Side-chain recognition between a minibinder and Ferredoxin-6

A phenylalanine in a loop, just past an acidic helix, is the most distinctive residue of this site on Ferredoxin-6, a target from Alphaproteobacteria. The helix mixes aspartates with a methionine and a leucine, and another phenylalanine ends the target chain.

Target sequence: MPVITFIKSDNSEHQIEVRDGVSLMEAGRDSNMGIEGTCGGSLSCASCHVYFDQADYEKLGVPSEDEADMLDLSFNLTPTSRLGCQIRVSEALSGLRVHIPSDF

Starting minibinder, 89 residues: NLRRIVRRLKAEGVDVAALFQRDDGPNGERARYARKVASGEFSRETLLLIAILIKAVASARYSFFTEDVADMSVDELRAYILRAFRRLQ

This is the structural model for those sequences.
């Protein structure tokens, strides 16, 4: 089972086992990592904003045009920001480190 | 719906991401947009689109952004947006 590490804004690290096909938003929300999913993944909000170290970011594929448009609504957007609802966990992503942005 | 608003604002030359970045002083992009809002450069429709985005993004975290913006006048929209820029710093 893939293992995802969530890194909260206080730098605490939380390893969570995540089934294949579950999104990072679902995993973080259900594990109380401070990720919201207000729109349920429909790309009508940016509440599942996360970011990555560069090497991890490069594993994720290119965000869709719709995701890129919605990312503009993220507070403190970074060059490695993504919407967690658009990233589904697989064995290829096991060990991924997901940064939870701080509140602004 | 919000994606359409983002696309419309981008087509008008509005840097949407700049609206939500931390203010980096009087020469920063958010301060520039505050001056543009105050100057009357934007139509009511553009101000309404900006206000809708601010409400959608900020209202979950700040109760003072929960007002219904749809019927606001131009002056009310300007005040709403400028208040948000002060609070989101």
């Amino acid at each position: 089972m893939p293992v995802i590490t969530f890194i909260k804004s206080d730098n605490s690290e939380h390893q969570i086992e995540v089934r294949d096909g579950v999104s990072l938003m679902e995993a973080g929300r259900d594990s109380n990592m401070g990720i919201e999913g207000t729109c349920g993944g429909s790309l009508s909000c940016a509440s599942c904003h996360v970011y990555f170290d560069q090497a991890d970011y490069e594993k994720l594929g290119v965000p869709s045009e719709d995701e890129a448009d919605m990312l503009d609504l993220s507070f403190n957007l970074t060059p490695t920001s993504r919407l967690g609802c658009q990233i589904r966990v697989s064995e290829a992503l096991s060990g991924l480190r997901v940064h939870i942005p701080s509140d602004f | 719906n919000l994606r359409r608003i983002v696309r419309r604002l981008k087509a008008e030359g509005v840097d949407v991401a700049a609206l939500f970045q931390r203010d980096d002083g009087p020469n920063g992009e958010r301060a520039r947009y505050a001056r543009k809002v105050a100057s009357g450069e934007f139509s009511r429709e553009t101000l309404l689109l900006i206000a809708i985005l601010i409400k959608a993004v900020a209202s979950a975290r700040y109760s003072f952004f929960t007002e219904d913006v749809a019927d606001m006048s131009v002056d009310e929209l300007r005040a709403y947006i400028l208040r948000a820029f002060r609070r989101l710093q």

All structures and outcomes here are computed rather than measured, with the effect of each swap judged from a prediction of the interface.

In the starting model, the binder's first helix lies against the acidic helix, where its Arg7 and Lys10 form salt bridges. Binder residues Val6, Phe20, Leu53 and Val57 gather around target Leu73, while binder Arg61, Tyr62 and Leu88 meet target Phe104. Every swap is in the binder, and each candidate is made from and compared with the current lead, the best design up to that point.

1. Phe20Thr with Leu53Tyr scores far below the starting design. Phe20, in the second helix, ordinarily rests on target Leu73 and Phe75, and Leu53, in the fourth, also meets Leu73. The candidate cannot be placed reliably on the target, so its contacts are unknown. Removing a ring from this nonpolar cluster while adding a bulky phenol may disrupt it, though the two effects cannot be separated.

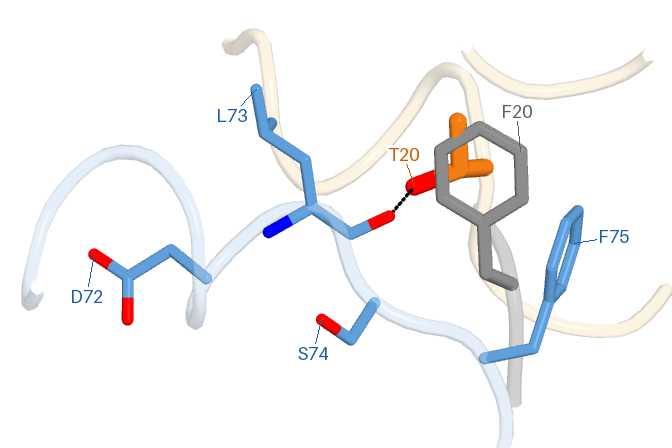
Phe20Thr beside target Asp72, Leu73, Ser74 and Phe75, with the old side chain gray, the new one orange and target residues blue. Each close-up shows one of several predicted models, with close polar atoms joined by dashes; the description keeps to bonds found in a majority of the models.

2. Val57Ala leaves predicted binding essentially unchanged. Valine at this fourth-helix position lies against target Leu73 and Phe75, which alanine only grazes. Meanwhile, binder Phe20 gains a backbone hydrogen bond with target Asn76, and binder Gln21 settles against the same residue. These gains may offset the lost packing. The starting design remains the current lead.

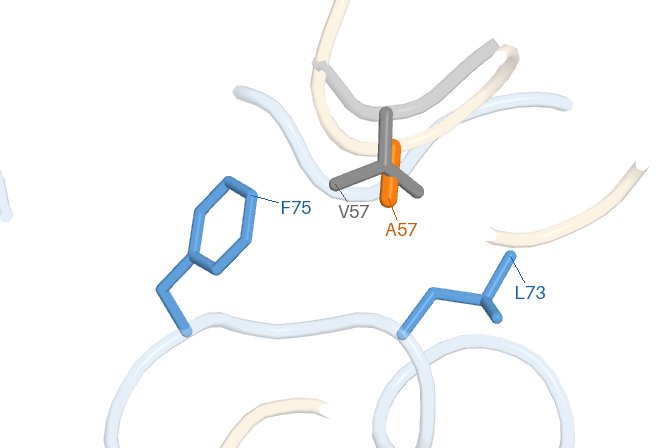
Val57Ala with target Leu73 and Phe75.

3. Arg3Asn with Phe20Pro is predicted to destabilize the complex severely. Arg3, in the first helix, normally hydrogen-bonds to the backbone of target Ser42 and Leu43 and lies along Leu43, Asp66 and Met70. No dependable arrangement emerges for the candidate. Proline is a plausible cause, since it removes the Phe20 ring and fits poorly in a helix, but the shorter side chain at position 3 may contribute.

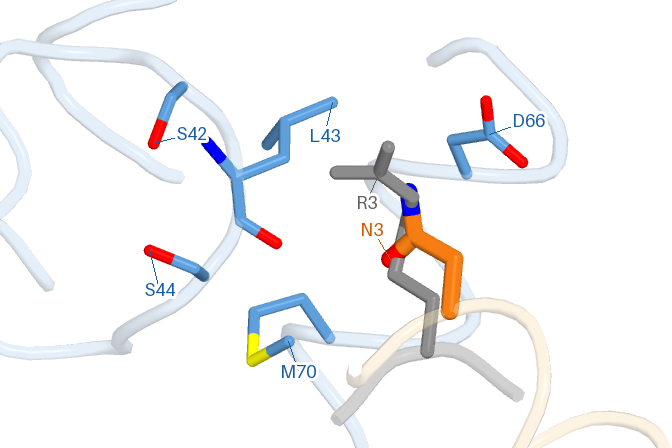
Arg3Asn with target Ser42, Leu43, Ser44, Asp66 and Met70.

4. Ala58Phe with Arg87Leu scores far above the starting design. Neither original residue has a steady contact with the target. Now Phe58, in the fourth helix, reaches target Phe75, and Leu87, in the binder's terminal loop, meets target Phe104. Binder Gln21 also gains hydrogen bonds to the backbone of target Ser74, Asn76 and Leu77. Covering the aromatic rings with nonpolar side chains probably helps, although neither swap can be credited alone. Both are carried forward in the new lead.

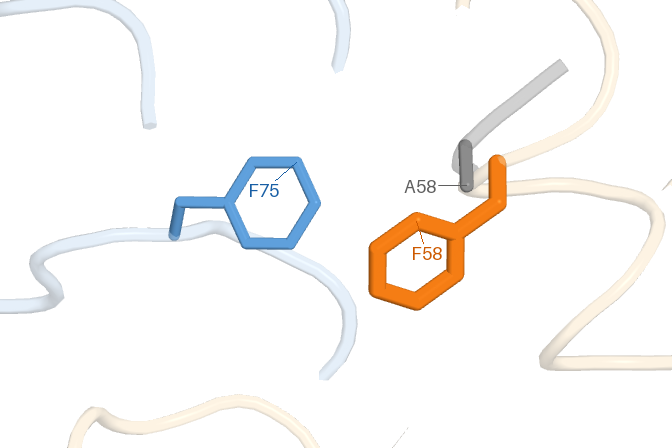
Ala58Phe with target Phe75.

5. With Ala17Tyr and Arg22Gly, predicted binding is reduced. Tyrosine in the second helix leans on target Asp72, as alanine does, while glycine in the following loop gives up a faint contact with target Asn76 and Phe104. Binder Gln21 gains contacts, but the first helix loses Val6 packing on target Leu73 and the salt bridges from Arg7 to target Asp69 and Lys10 to target Asp72. That loosening may explain the decline, and neither swap is kept.

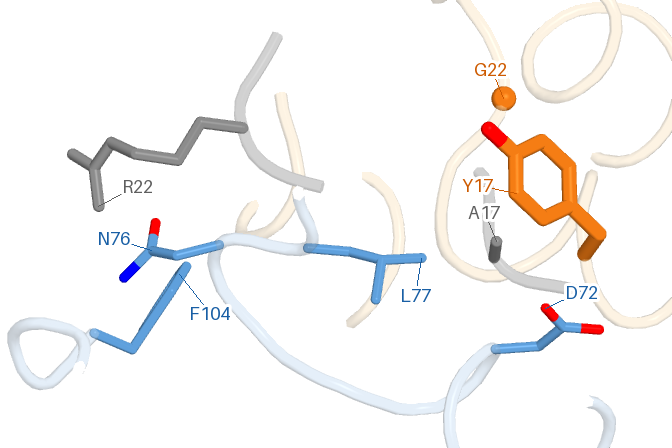
Ala17Tyr and Arg22Gly with target Asp72, Asn76, Leu77 and Phe104.

6. The candidate carrying Ala17Arg and Leu53Val scores below the current lead. Arg17 adds a salt bridge to target Asp72 and reaches Leu77, but Val53 scarcely meets target Leu73, and binder Gln21 loses its hydrogen bond to target Asn76. Although binder Leu2 and Val57 come into contact with Leu73, the shortening at position 53 may cost more than the new charge pair supplies. The arginine could also be unfavorable itself.

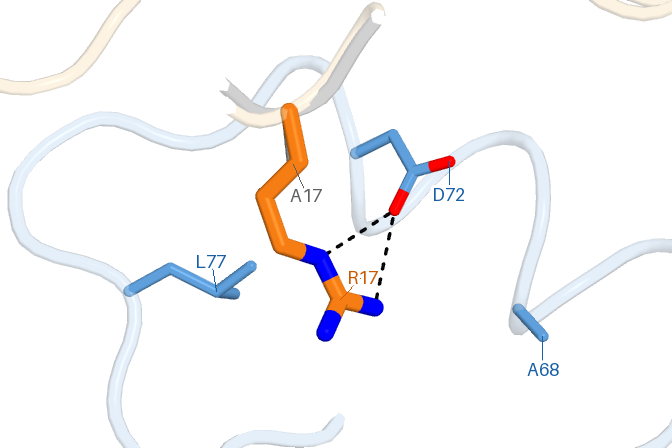
Ala17Arg with target Ala68, Asp72 and Leu77.

7. Lys10His together with Leu88Trp sharply reduces predicted binding. Lys10, in the first helix, forms salt bridges with target Asp69 and Asp72, whereas the shorter, mostly neutral histidine only hydrogen-bonds to Asp72. In the terminal loop, Trp88 keeps leucine's contacts with target Phe75 and Phe104 and adds Asn76. Lost charge pairing is the simplest explanation, though the bulk of tryptophan may matter too.

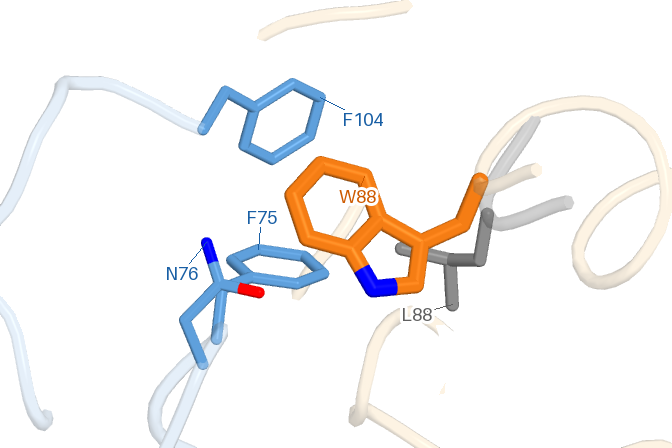
Leu88Trp with target Phe75, Asn76 and Phe104.

8. Arg3Ile is predicted to stabilize the complex. Isoleucine gives up arginine's contacts with target Ser42 and Leu43, including the backbone hydrogen bonds, and stays against Asp66 and Met70. A compact nonpolar group may suit the methionine better than a long charged chain, which must shed water and lose mobility to bind. This candidate becomes the current lead.

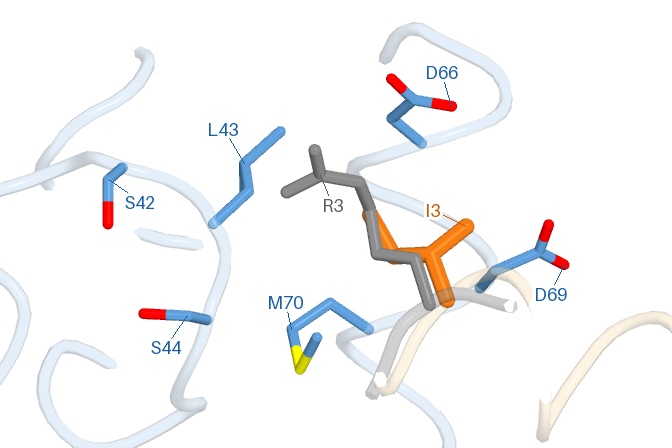
Arg3Ile with target Ser42, Leu43, Ser44, Asp66, Asp69 and Met70.

9. Leu87Pro scores far below the current lead. Leu87 only brushes target Phe104 in the lead's model, and proline has no lasting contact, so the direct loss seems too small to explain the result. Elsewhere, binder Gln21 loses its hydrogen bonds to target Ser74, Asn76 and Leu77, while the backbones of binder Phe20 and Arg22 engage Asn76. Proline may reshape the terminal loop and alter how the binder sits.

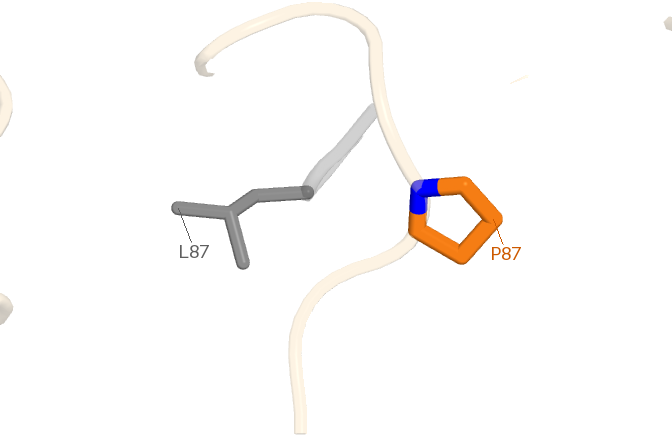
Leu87Pro, with the old binder laid onto the new pose and no target residue near enough to be drawn.

10. Combining Ile3Lys and Ala17Tyr is predicted to destabilize the complex greatly. In the current lead, Ile3 touches target Asp66 and Met70, and Ala17 sits against target Asp72. The candidate's position is too uncertain for contacts to explain the result. Tyr17 also appears in candidate 5, which suggests a cost for bulk there, but lysine may share the responsibility.

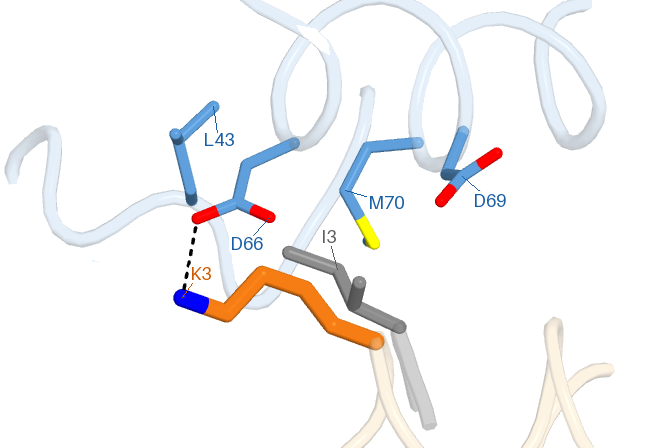
Ile3Lys with target Leu43, Asp66, Asp69 and Met70.

11. With Arg22Met and Leu88Val, predicted binding is improved. Where Arg22 only skims target Phe104, Met22 lies against Phe75 and Phe104, and its backbone hydrogen-bonds to target Asn76. Val88 largely withdraws from those rings. Binder Phe20 gains a backbone hydrogen bond to Asn76, Gln21 packs there while losing its bond to target Ser74, and binder Leu2 reaches target Leu73. Flexible, nonpolar methionine plausibly takes over the aromatic surface that leucine vacates. The swaps enter the lead together, their separate effects unknown.

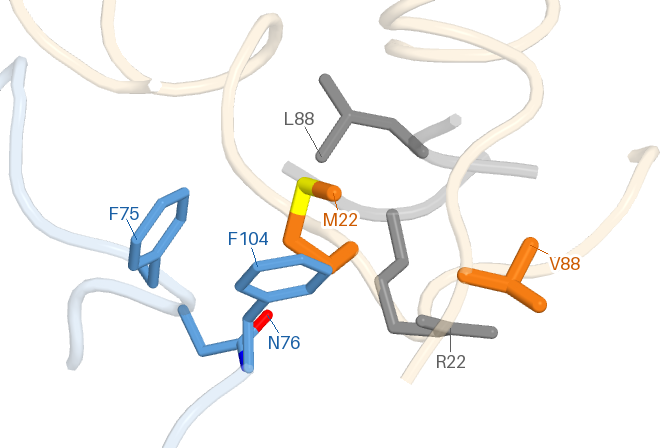
Arg22Met and Leu88Val with target Phe75, Asn76 and Phe104.

12. Phe58Leu brings a large drop in predicted binding. In the current lead, Phe58 spans target Phe75 and Phe104, whereas leucine reaches only Phe75. Binder Val88 picks up Phe75, but binder Phe20 and Gln21 lose contacts with target Asn76. Nonpolar character alone appears insufficient at position 58, where the reach and flat face of a ring probably matter.

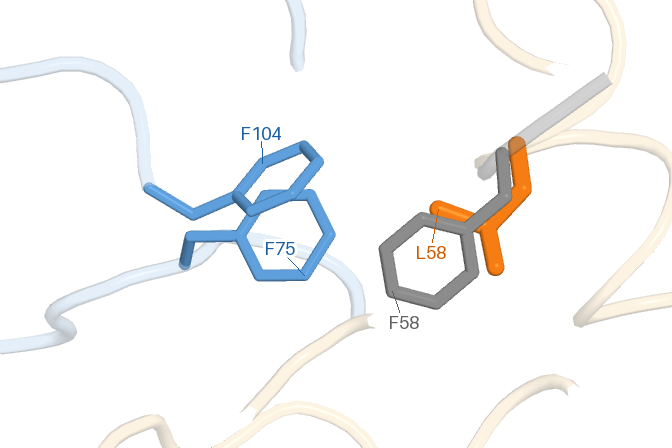
Phe58Leu with target Phe75 and Phe104.

13. Lys10Arg with Ala17Arg scores far below the current lead. Arg10 preserves the salt bridges to target Asp69 and Asp72, and Arg17 adds its own to Asp72 while touching target Leu77. However, binder Val6 leaves Asp69, and binder Phe20 and Gln21 lose contacts with target Asn76. Large cations may crowd one another around Asp72, so an added salt bridge need not mean a better interface.

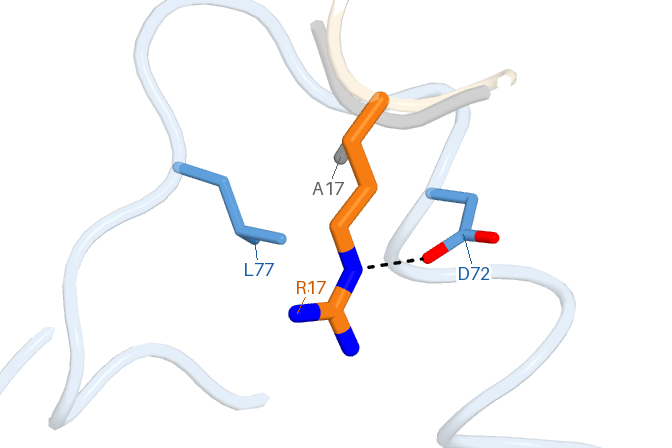
Ala17Arg with target Asp72 and Leu77.

14. The swaps Ile3Lys and Val6Asn are predicted to destabilize the complex strongly. Lys3 keeps contact with target Asp66 and Met70 and extends to Asp69, without forming a salt bridge. Asn6, also in the first helix, trades valine's packing on target Asp69 and Leu73 for hydrogen bonds to the Asp69 backbone and to Asp72. Binder Val57 loses Leu73 as well. The new polar contacts seem a poor exchange for nonpolar cover over that leucine.

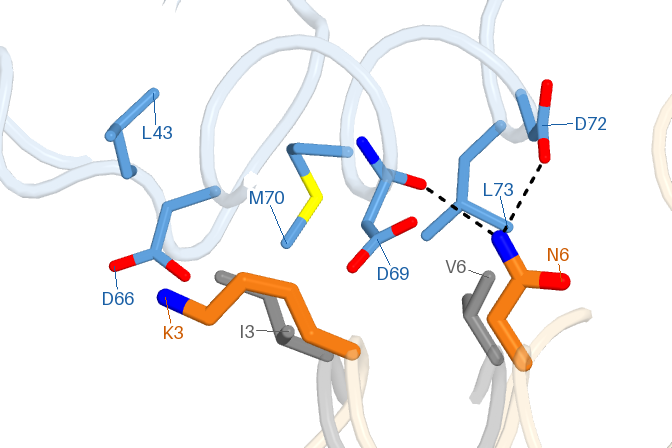
Ile3Lys and Val6Asn with target Leu43, Asp66, Asp69, Met70, Asp72 and Leu73.

15. For Ile3Pro with Leu53Ile, predicted binding is greatly reduced. Pro3 still meets target Asp66 and Met70, and Ile53 still meets target Leu73, so the direct contacts do not explain the fall. Binder Phe20 and Gln21 lose contacts with target Asn76, hinting that a change in backbone or side-chain shape spreads across the interface.

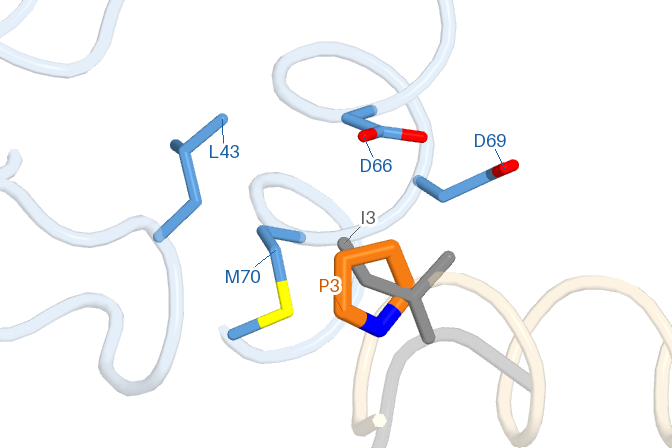
Ile3Pro with target Leu43, Asp66, Asp69 and Met70.

16. Ile3Arg, which restores the starting residue, scores far below the current lead. Arginine retains contact with target Asp66 and Met70, adding packing on Asp69, a salt bridge to Asp66 and a hydrogen bond to the Leu43 backbone. Packing is lost elsewhere, between binder Arg61 and target Asp103 and between binder Gln89 and target Phe104. The local contacts do not account for the outcome, but it agrees with candidate 8 in favoring isoleucine.

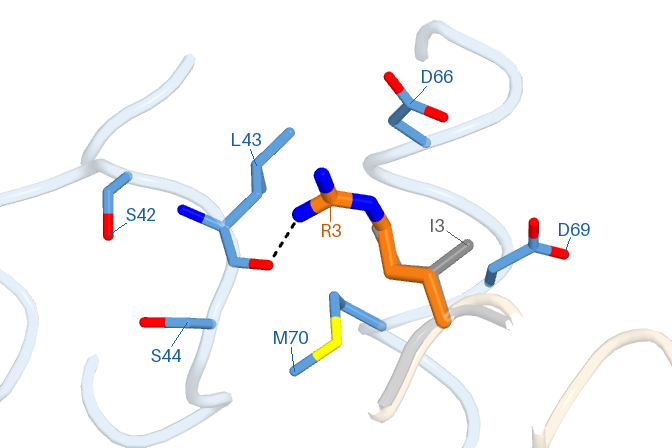
Ile3Arg with target Ser42, Leu43, Ser44, Asp66, Asp69 and Met70.

17. Val57Ile is predicted to destabilize the complex by a wide margin. Isoleucine touches target Leu73 and Phe75 just as valine does, but binder Met22 loses Phe75, and binder Phe20 and Gln21 lose contacts with target Asn76. Since alanine is tolerated in the earlier setting of candidate 2, this position may have an upper size limit, beyond which neighboring residues are displaced.

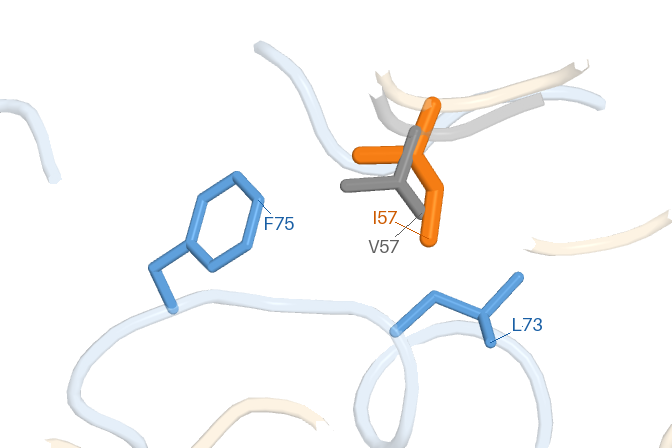
Val57Ile with target Leu73 and Phe75.

18. Val16Tyr with Ala17Asp reduces predicted binding steeply. Both original residues are small second-helix side chains resting on target Asp72, and the candidate yields no trustworthy model of the complex. Repulsion between the aspartates and crowding by tyrosine are reasonable explanations, though neither is tested alone.

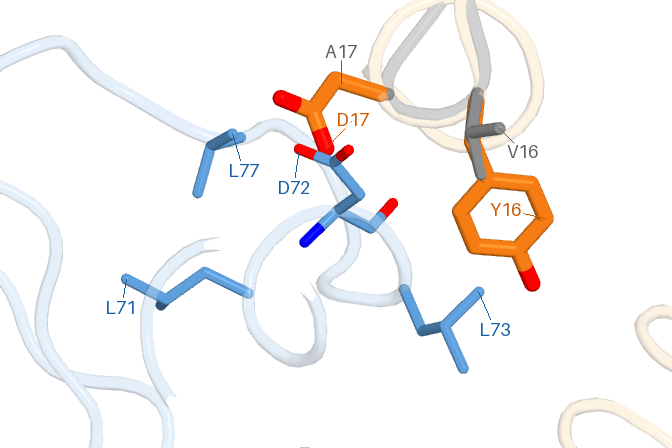
Val16Tyr and Ala17Asp, laid onto the earlier design's pose, with target Leu71, Asp72, Leu73 and Leu77.

The best design overall is candidate 11, which carries Arg3Ile, Arg22Met, Ala58Phe, Arg87Leu and Leu88Val. It scores far above the starting design, and its interface is predicted with confidence.

Final sequence: NLIRIVRRLKAEGVDVAALFQMDDGPNGERARYARKVASGEFSRETLLLIAILIKAVFSARYSFFTEDVADMSVDELRAYILRAFRLVQ

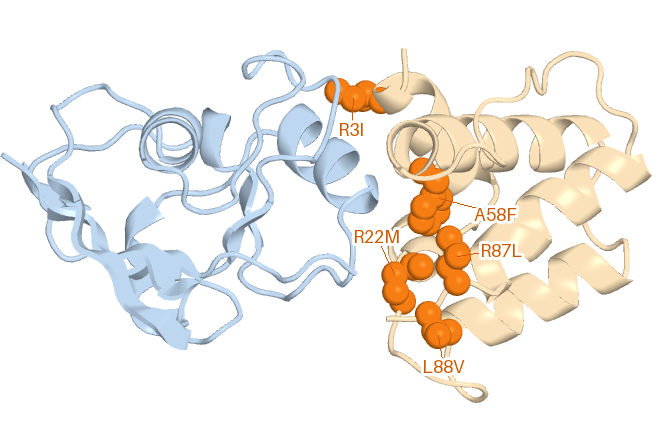
The whole final complex, with the target pale blue, the binder pale orange and side chains that differ from the start as orange spheres.

Against this target, the predictions favor nonpolar cover for Phe75 and Phe104. The clearest evidence is for phenylalanine over leucine at binder position 58, while Met22 and Leu87 are supported as members of paired swaps. Around target Leu73, the favored design keeps binder Val6, Phe20 and Leu53, with nothing larger than valine at position 57. Beside target Met70, binder position 3 does better with isoleucine than with arginine, despite the nearby acids.

At the polar parts of the site, the favored design retains salt bridges from binder Arg7 and Lys10 to the acidic helix and from binder Arg61 to target Asp103. It keeps small side chains at positions 16 and 17, and hydrogen bonds from residues 20 to 22 to target Asn76 and Leu77. The predictions disfavor proline at position 87 and, on the less certain evidence of paired swaps, proline in the contacting helices, polar replacements around target Leu73, and bulky or charged residues at binder position 17.